# A minibinder against a RelE/ParE family toxin

The starting design was a 76-residue minibinder that laid its N-terminal loop and its first and third helices against a type II toxin-antitoxin system RelE/ParE family toxin from Thermomonosporaceae. All structures and outcomes here were computed, and none was measured at the bench.

Target sequence: MPDHLVVARSLRLQIASMAPHYRTAIQLVIMSLLSDPIPPDAKPLGIEDLEHAHYTVTRDDVTVYYLVMGETVVINNAHPDS

Starting binder: MSSDNGEDGAFAKMSDASLNDEVGWLKKRARRLAEEFPQFRDEIEEALREADRAEDPREKLKILIDMISKVLVELQ

Structure prediction before any mutation:
């Protein structure tokens, strides 16, 4: 189980600037990754030469991109779907 | 290079329009990272230029994701 989430300040500000339903949906996805970093709906990016495993999750009209580095989940980006 | 690396991944199922939209999001993210962490500005700008030179949006995404990931990992 991961024990650290990394969300850089610039990403936290990006999320905070979104409409509330997108912000809430993104926050729920990110927090769920602490419980299960590779949920059944996670899709690997399939980019072979990346150092860490990278995934995307799309739920409730939002998309989150992240990587798993040992016990740490690093959120690369999060935005409204479409 | 083998196309099978991208055929089963998330990007294989996306339309070109969706891929280009995602490139746009990552470029915006990259510029914000350069402002937040000026010590990575030169690396980030080089990745942005490299992504602009690529024709295939999947290659653009690889370049940008690799750079963003390396910056975020380095900050850990």
């Amino acid at each position: 189980m991961p024990d650290h989430l990394v969300v850089a300040r610039s990403l936290r500000l990006q999320i905070a600037s979104m409409a509330p339903h997108y912000r809430t949906a993104i926050q729920l996805v990110i927090m769920s990754l602490l419980s299960d970093p590779i949920p059944p709906d996670a899709k690997p990016l399939g980019i072979e030469d990346l150092e860490h495993a990278h995934y995307t999750v799309t739920r409730d009209d939002v998309t989150v991109y992240y990587l798993v580095m040992g016990e740490t989940v690093v959120i690369n980006n999060a935005h409204p779907d479409s | 290079m083998s196309s099978d690396n991208g055929e089963d991944g998330a990007f294989a199922k996306m339309s070109d329009a969706s891929l280009n939209d995602e490139v746009g999001w990552l470029k915006k993210r990259a510029r914000r990272l350069a402002e937040e962490f000026p010590q990575f500005r030169d690396e980030i700008e080089e990745a942005l230029r490299e992504a602009d030179r690529a024709e295939d949006p999947r290659e653009k995404l690889k370049i940008l994701i690799d750079m963003i990931s390396k910056v975020l990992v380095e900050l850990q």

In the binder's loop, Ala10 made a backbone hydrogen bond with target Pro44, and Phe11 rested on target Leu45, Ile47 and Tyr65. Helix 1 stretched from target His79, met by binder Glu22 and Trp25, to target Ser10, bonded by binder Arg29 and Glu36. Helix 3 covered a largely hydrophobic surface, with its Ser69 hydrogen bonding to target His54 and Asn76. All substitutions were made in the binder.

## The N-terminal loop and the middle of helix 1

Gly9→Lys was predicted to impair binding severely. The loop glycine had lightly brushed target Pro44, Leu45 and Gly46, whereas the lysine design could not be placed reliably. A long side chain may not fit where the two loops approach, though no dependable new contacts were available to check this.

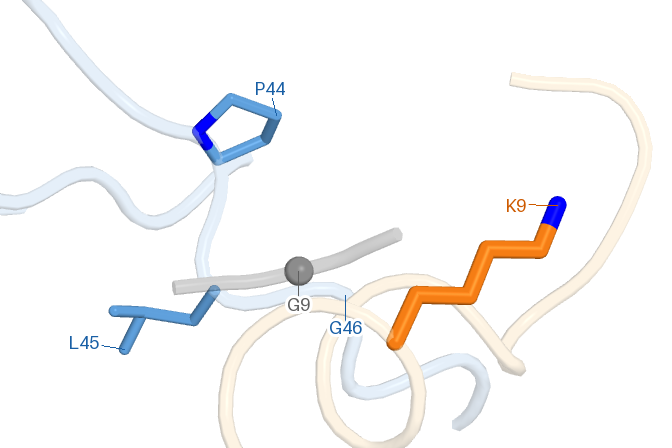
Gly9→Lys laid onto the earlier pose near target Pro44, Leu45 and Gly46, with the old residue gray, the new one orange and target residues blue. The close-ups each come from a single predicted structure, whose polar contacts are dashed; the text counts only contacts that most of the models share.

Asn5→Ser + Glu22→Lys + Trp25→Tyr + Leu72→Phe also reduced predicted binding sharply, and left the pose uncertain. Binder Glu22 had hydrogen bonded to target His79, Trp25 had covered target His79 and Pro80, and Leu72 had met target Val74 and Asn76, while binder Asn5 was peripheral. The charge reversal was one plausible cause, but no substitution was isolated.

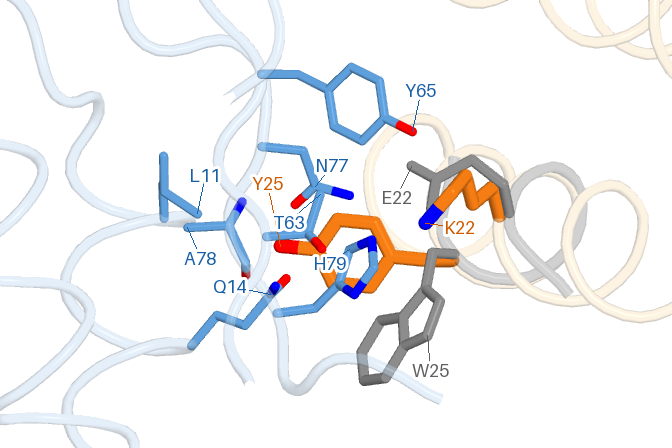
Trp25→Tyr and Glu22→Lys laid onto the earlier pose, with target Tyr65, Asn77 and His79 among the residues drawn.

With Leu26→His, the modelled interaction got much stronger. Leucine in this helix 1 position had contacted only target Asn77; histidine also reached target Tyr65. Binder Glu22 gained a hydrogen bond to that tyrosine while losing its packing against target His79. A flat, polar ring may have suited these partly polar neighbours better than leucine did. This became the best design so far.

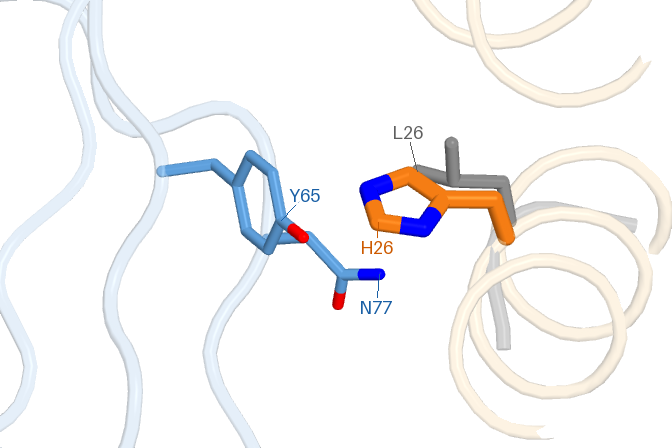
Leu26→His beside target Tyr65 and Asn77.

## Helix 3 on the strands, and the facing loops

Ser69→Thr, in helix 3, greatly reduced predicted binding. Threonine kept the hydrogen bonds to target His54 and Asn76 and added contact with target Leu67. Farther along, however, binder Val73 lost that same leucine and binder Gln76 lost target Met69. The extra methyl group may have nudged the end of the helix away in this particular sequence.

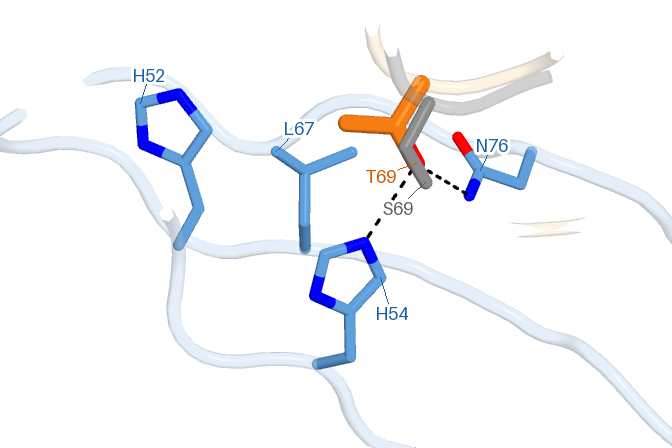
Ser69→Thr among target His52, His54, Leu67 and Asn76.

Gly9→Ala made the modelled interaction far weaker. Alanine did not keep glycine's light contact with target Pro44 to Gly46, and the pose shifted, separating binder Phe11 from target Leu45 and loosening binder Glu22 from target Tyr65. Since both a methyl group and a lysine were costly, the loop probably depended on glycine's small size or backbone freedom.

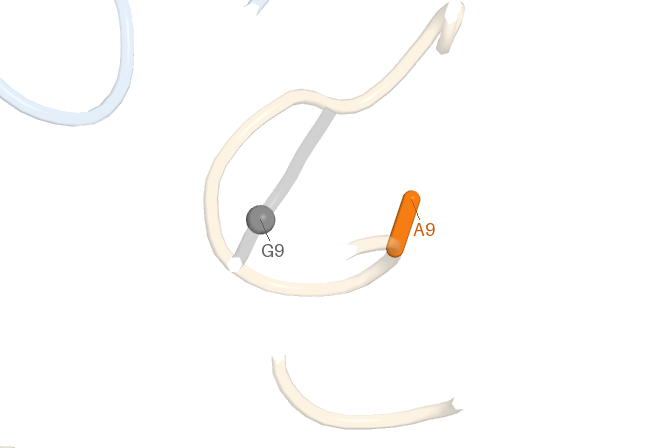
Gly9→Ala with the old binder laid onto the new pose and no target residue near enough to draw.

## Helix 1, from the target's C-terminus to its Ser10

Asp21→Tyr was predicted to improve binding. The aspartate had had no consistent partner, but tyrosine lay against target His79, Asp81 and Ser82 and hydrogen bonded to the backbone of target Pro80 and Ser82. Binder Trp25 also picked up target Gln14 and Met18. The ring's reach likely helped, as perhaps did removing a negative charge near the target's acidic tail. Tyr21 joined His26 in the best design so far.

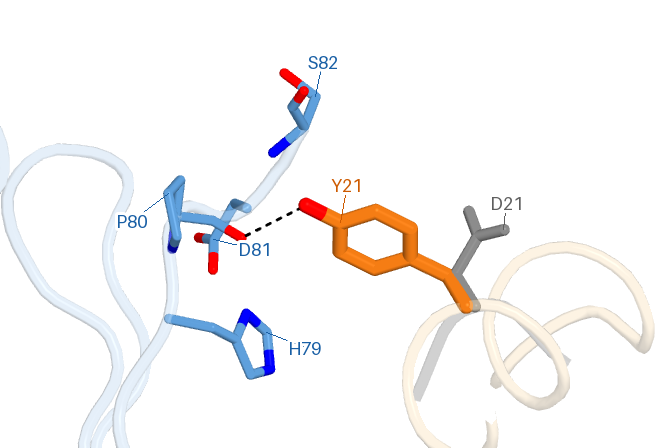
Asp21→Tyr with target His79, Pro80, Asp81 and Ser82.

For Ser2→Thr + Ala10→Tyr + Arg29→Leu + Ser69→Thr, predicted binding was reduced. Binder Tyr10 added contacts with target Lys43 and Tyr65, and position 2 stayed off the interface. Binder Leu29 could not reproduce arginine's hydrogen bonds to target Ser10 and the Asn76 backbone, and binder Thr69 lacked the bond to target His54. These polar losses may have outweighed the added packing.

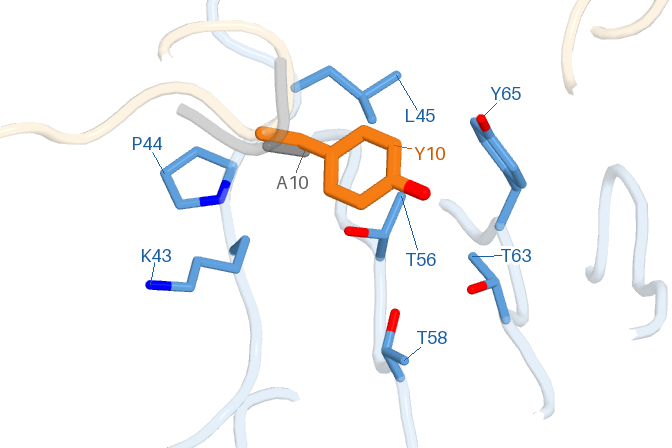
Ala10→Tyr with target residues including Lys43, Leu45, Thr56 and Tyr65.

Arg29→Gln on its own weakened the modelled interaction greatly. Arginine had lain along target Leu11 and Asn77 while bridging target Ser10 and the Asn76 backbone. With glutamine, the binder adopted a different pose, in which the new side chain met target Leu28. Arginine's combination of length and hydrogen bond donors, which neither glutamine nor leucine matches, probably helped to position helix 1.

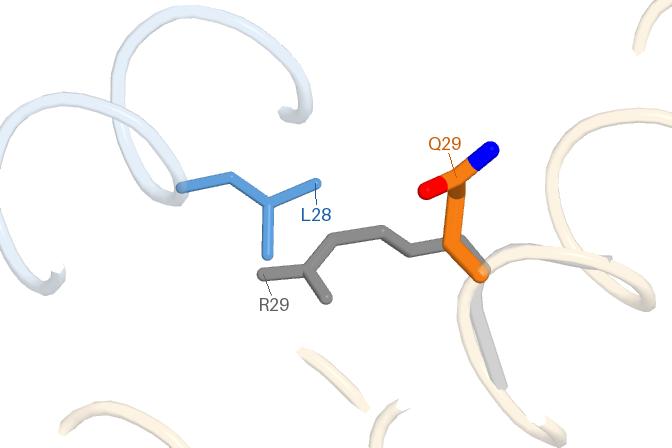
Arg29→Gln and target Leu28, with the old binder laid onto the new pose.

## The patch around target Ile47 and the face of helix 1

Phe11→Ile + His26→Ala + Arg32→Gly + Asp66→Lys improved predicted binding. Binder Ile11 gave up phenylalanine's packing against target Leu45 and Tyr65, but both it and binder Ala10 formed backbone hydrogen bonds with that leucine. Binder Lys66 and Ile65 gained contact with target Ile47. Meanwhile, binder Ala26 only grazed target Asn77, and Gly32 lost arginine's bond to target Gln14.

Closer pairing of the loops may have paid for the losses along helix 1, although no single substitution could be credited. Histidine was evidently dispensable in this combination, so its earlier benefit may have come partly from removing leucine. All four substitutions were carried into the best design so far.

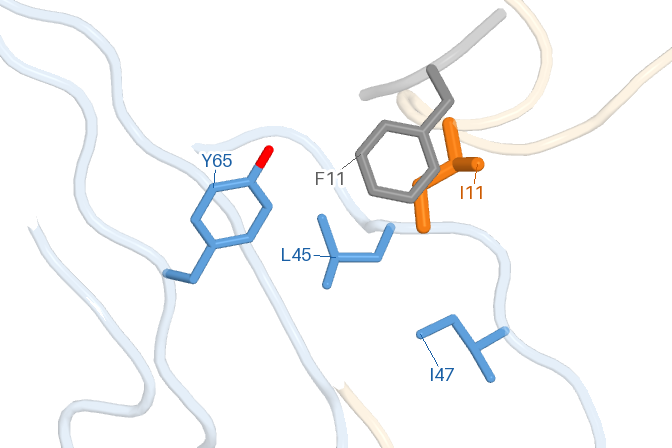
Phe11→Ile with target Leu45, Ile47 and Tyr65.

After Asp4→Asn + Glu22→Asp + Val23→Ile + Trp25→Met, predicted binding was essentially unchanged. Binder positions 4 and 23 had no regular partners before or after. Binder Asp22 kept the hydrogen bond to target Tyr65 but not to His79, and Met25 stayed on target His79 while losing Gln14, Met18 and Pro80. The lost contacts seemed to matter little here, and the set was not kept.

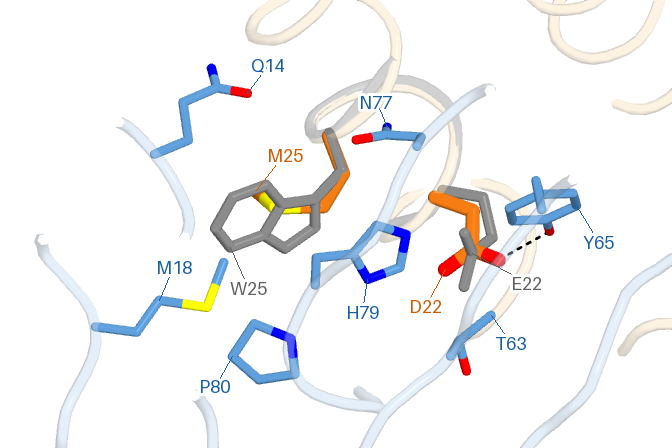
Trp25→Met and Glu22→Asp with target residues including Gln14, Met18, Tyr65 and His79.

Leu33→Tyr left the modelled interaction about as strong as before. Leucine had scarcely reached target Ser10, whereas tyrosine contacted target Ala8 and hydrogen bonded to the target Asn76 backbone. Binder Arg29 lost its own bond to that backbone, suggesting an exchange with no net gain. Leucine was retained.

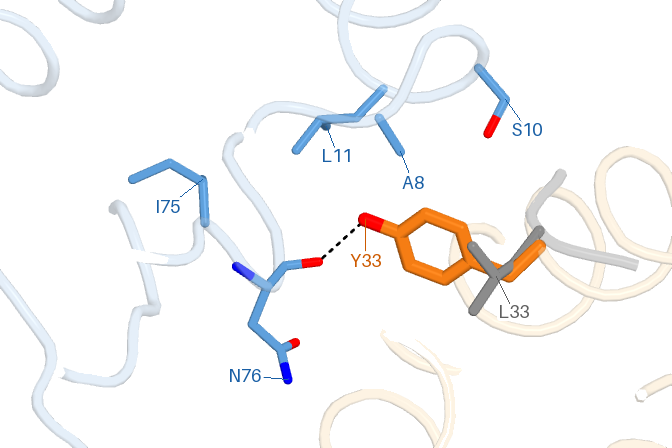
Leu33→Tyr with target Ala8, Ser10, Leu11, Ile75 and Asn76.

Tyr21→Trp + Glu36→Phe + Lys62→Asn + Ile65→Glu was predicted to impair binding heavily, and no trustworthy placement emerged. Binder Ile65 had sat against target Leu45, Ile47 and Tyr65, an unfavourable setting for a carboxylate. Phenylalanine could not supply the side-chain hydrogen bonds of binder Glu36 to target Arg9 and Ser10. Either change could have been responsible, as could disturbing binder Tyr21 at the target's tail or binder Lys62 at target Ile47.

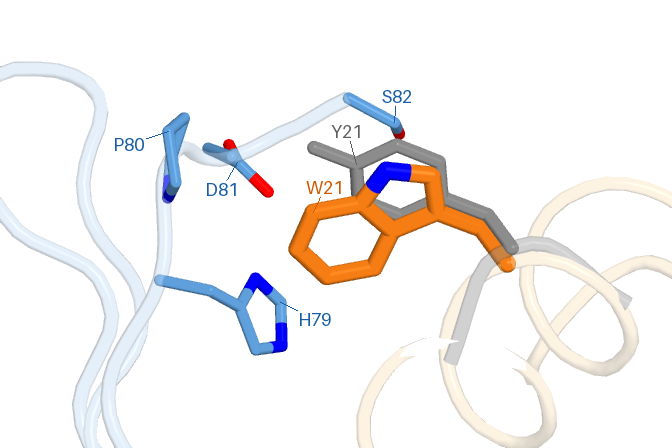
Tyr21→Trp laid onto the earlier pose beside target His79, Pro80, Asp81 and Ser82.

## Along helix 3

Ser69→Thr, now made in the best design so far, had no appreciable effect on predicted binding. As in the earlier single substitution, threonine kept the bonds to target His54 and Asn76 and reached target Leu67. This time the helix end lost no contacts, which suggested that the methyl group's cost depended on the surrounding sequence. Serine stayed.

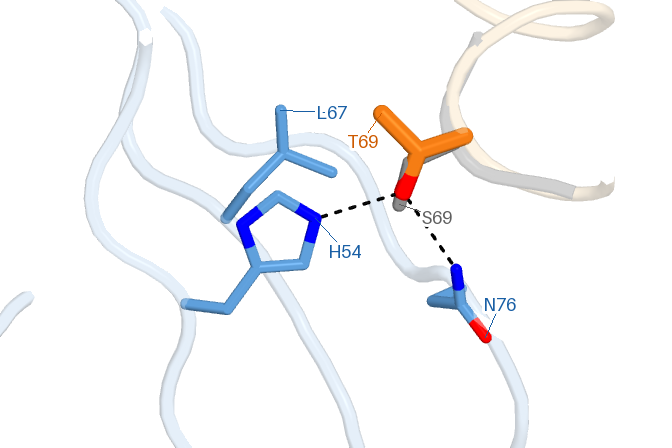
Ser69→Thr with target His54, Leu67 and Asn76.

With Leu61→Met, predicted binding held about level. Methionine settled against target Tyr65, which leucine had only skimmed. Sulfur often sits well beside an aromatic ring, but the fuller contact brought no clear benefit and the substitution was not carried forward.

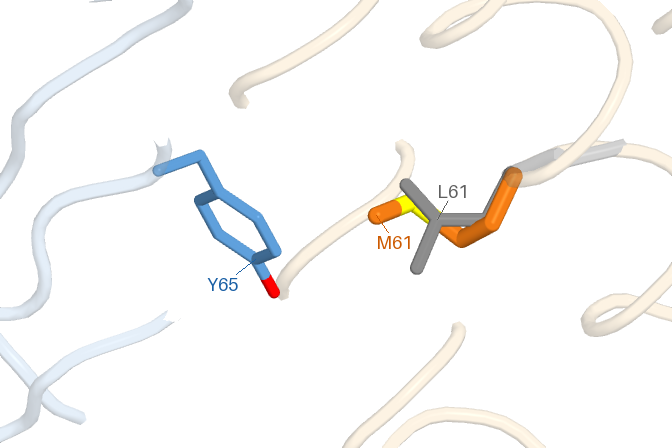
Leu61→Met beside target Tyr65.

Gly9→Asp + Ile11→Ala + Lys62→Asn + Ile68→His made the modelled interaction weaker. Neither Asp9 nor Ala11 of the binder held a lasting contact, and binder Ala10 lost its backbone bonds to target Pro44 and Leu45. In helix 3, Asn62 still met target Ile47 and His68 added a hydrogen bond to target Asn76. Release of the loop was the likeliest cause, in line with the other replacements of Gly9, though shortening Ile11 may have contributed.

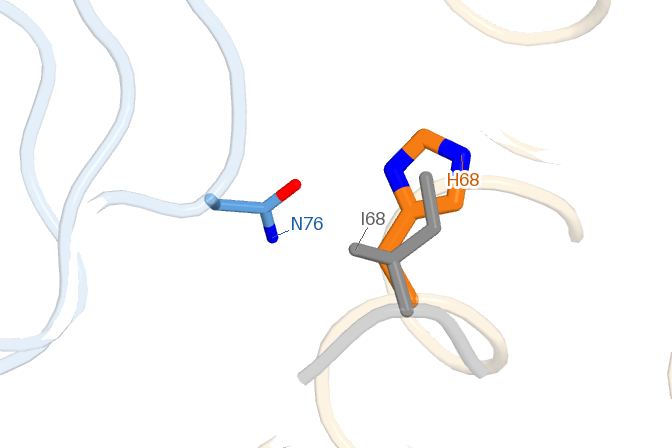
Ile68→His beside target Asn76.

## Around target Tyr65 and His79

Glu22→Gln left predicted binding much the same. Glutamine preserved the hydrogen bonds to target Tyr65 and His79 and removed a negative charge near target Asp81. It no longer lay against that tyrosine, however, and binder Tyr21 came off target His79. These effects may have cancelled, and glutamate was retained.

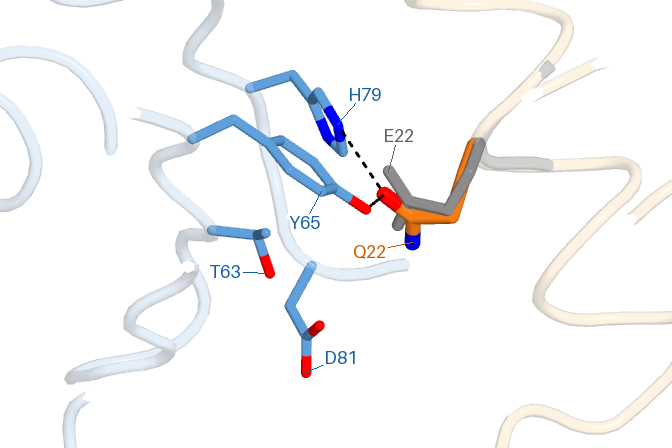
Glu22→Gln with target Thr63, Tyr65, His79 and Asp81.

Trp25→Ser was predicted neither to improve nor to impair binding noticeably. Serine hydrogen bonded to target Asn77 and touched His79, giving up tryptophan's contacts with target Gln14, Met18 and Pro80. As the methionine design had suggested, the large ring apparently contributed less than its footprint implied. The substitution was not kept.

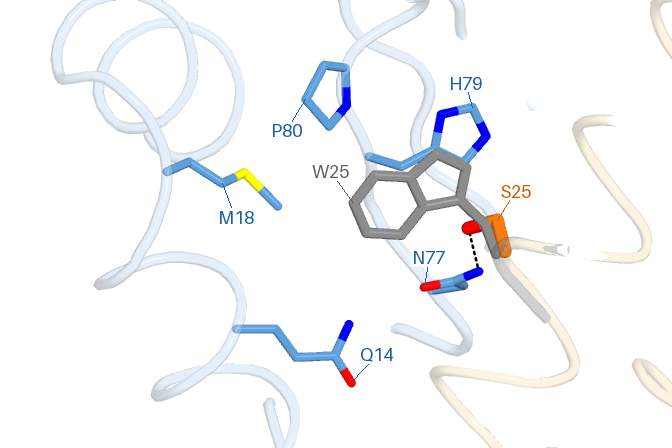
Trp25→Ser with target Gln14, Met18, Asn77, His79 and Pro80.

For Met14→Ile, the strength of the modelled interaction was about unchanged. Both loop residues made only glancing contact with target Tyr65. Elsewhere, binder Ile11 gained target Leu45 and binder Val73 gained target His52, while binder Glu22 lost its packing against target Tyr65. Methionine stayed.

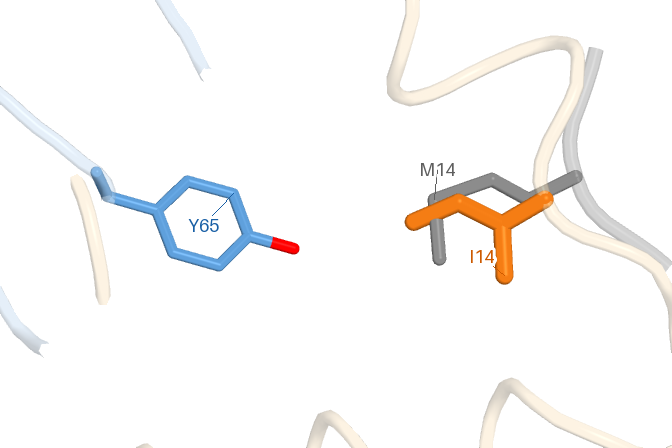
Met14→Ile near target Tyr65.

## The whole interface

The best design overall differed from the start by Phe11→Ile + Asp21→Tyr + Leu26→Ala + Arg32→Gly + Asp66→Lys. Its predicted binding was greatly improved, and its interface was modelled with confidence.

Final binder: MSSDNGEDGAIAKMSDASLNYEVGWAKKRARGLAEEFPQFRDEIEEALREADRAEDPREKLKILIKMISKVLVELQ

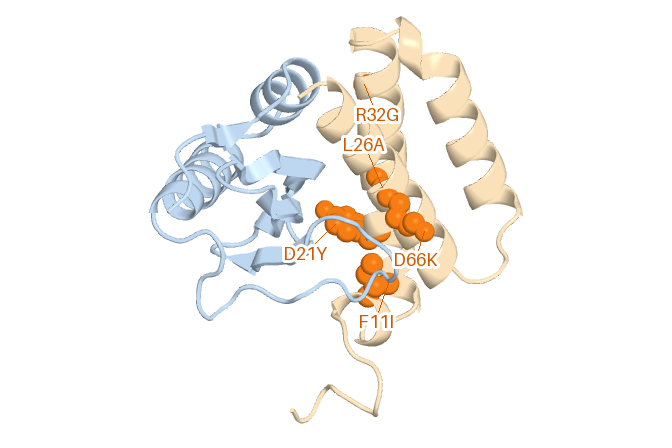
The whole final complex, with the target pale blue, the binder pale orange and side chains that differ from the start as orange spheres.

The predictions favor a binder whose loop pairs, backbone to backbone, with target Pro44 and Leu45, using glycine at position 9 followed here by Ala10 and Ile11. On helix 1 they favor tyrosine at 21 to engage the target's C-terminus and arginine at 29 to bridge target Ser10 and Asn76. At binder position 26, histidine was preferred to leucine, and alanine served in combination. Hydrogen bonding side chains at binder positions 22 and 36, and a hydrophobic one at 65, also appear desirable, although that evidence came largely from grouped substitutions. Serine was the safer choice at binder position 69, while position 25 tolerated much smaller residues.

The predictions argue against any of the side chains tried at binder position 9, against shortening Arg29 and, less certainly, against a positive charge at 22 or a negative one at 65. Extra contact alone, as at binder positions 33 and 61, was not enough to improve predicted binding.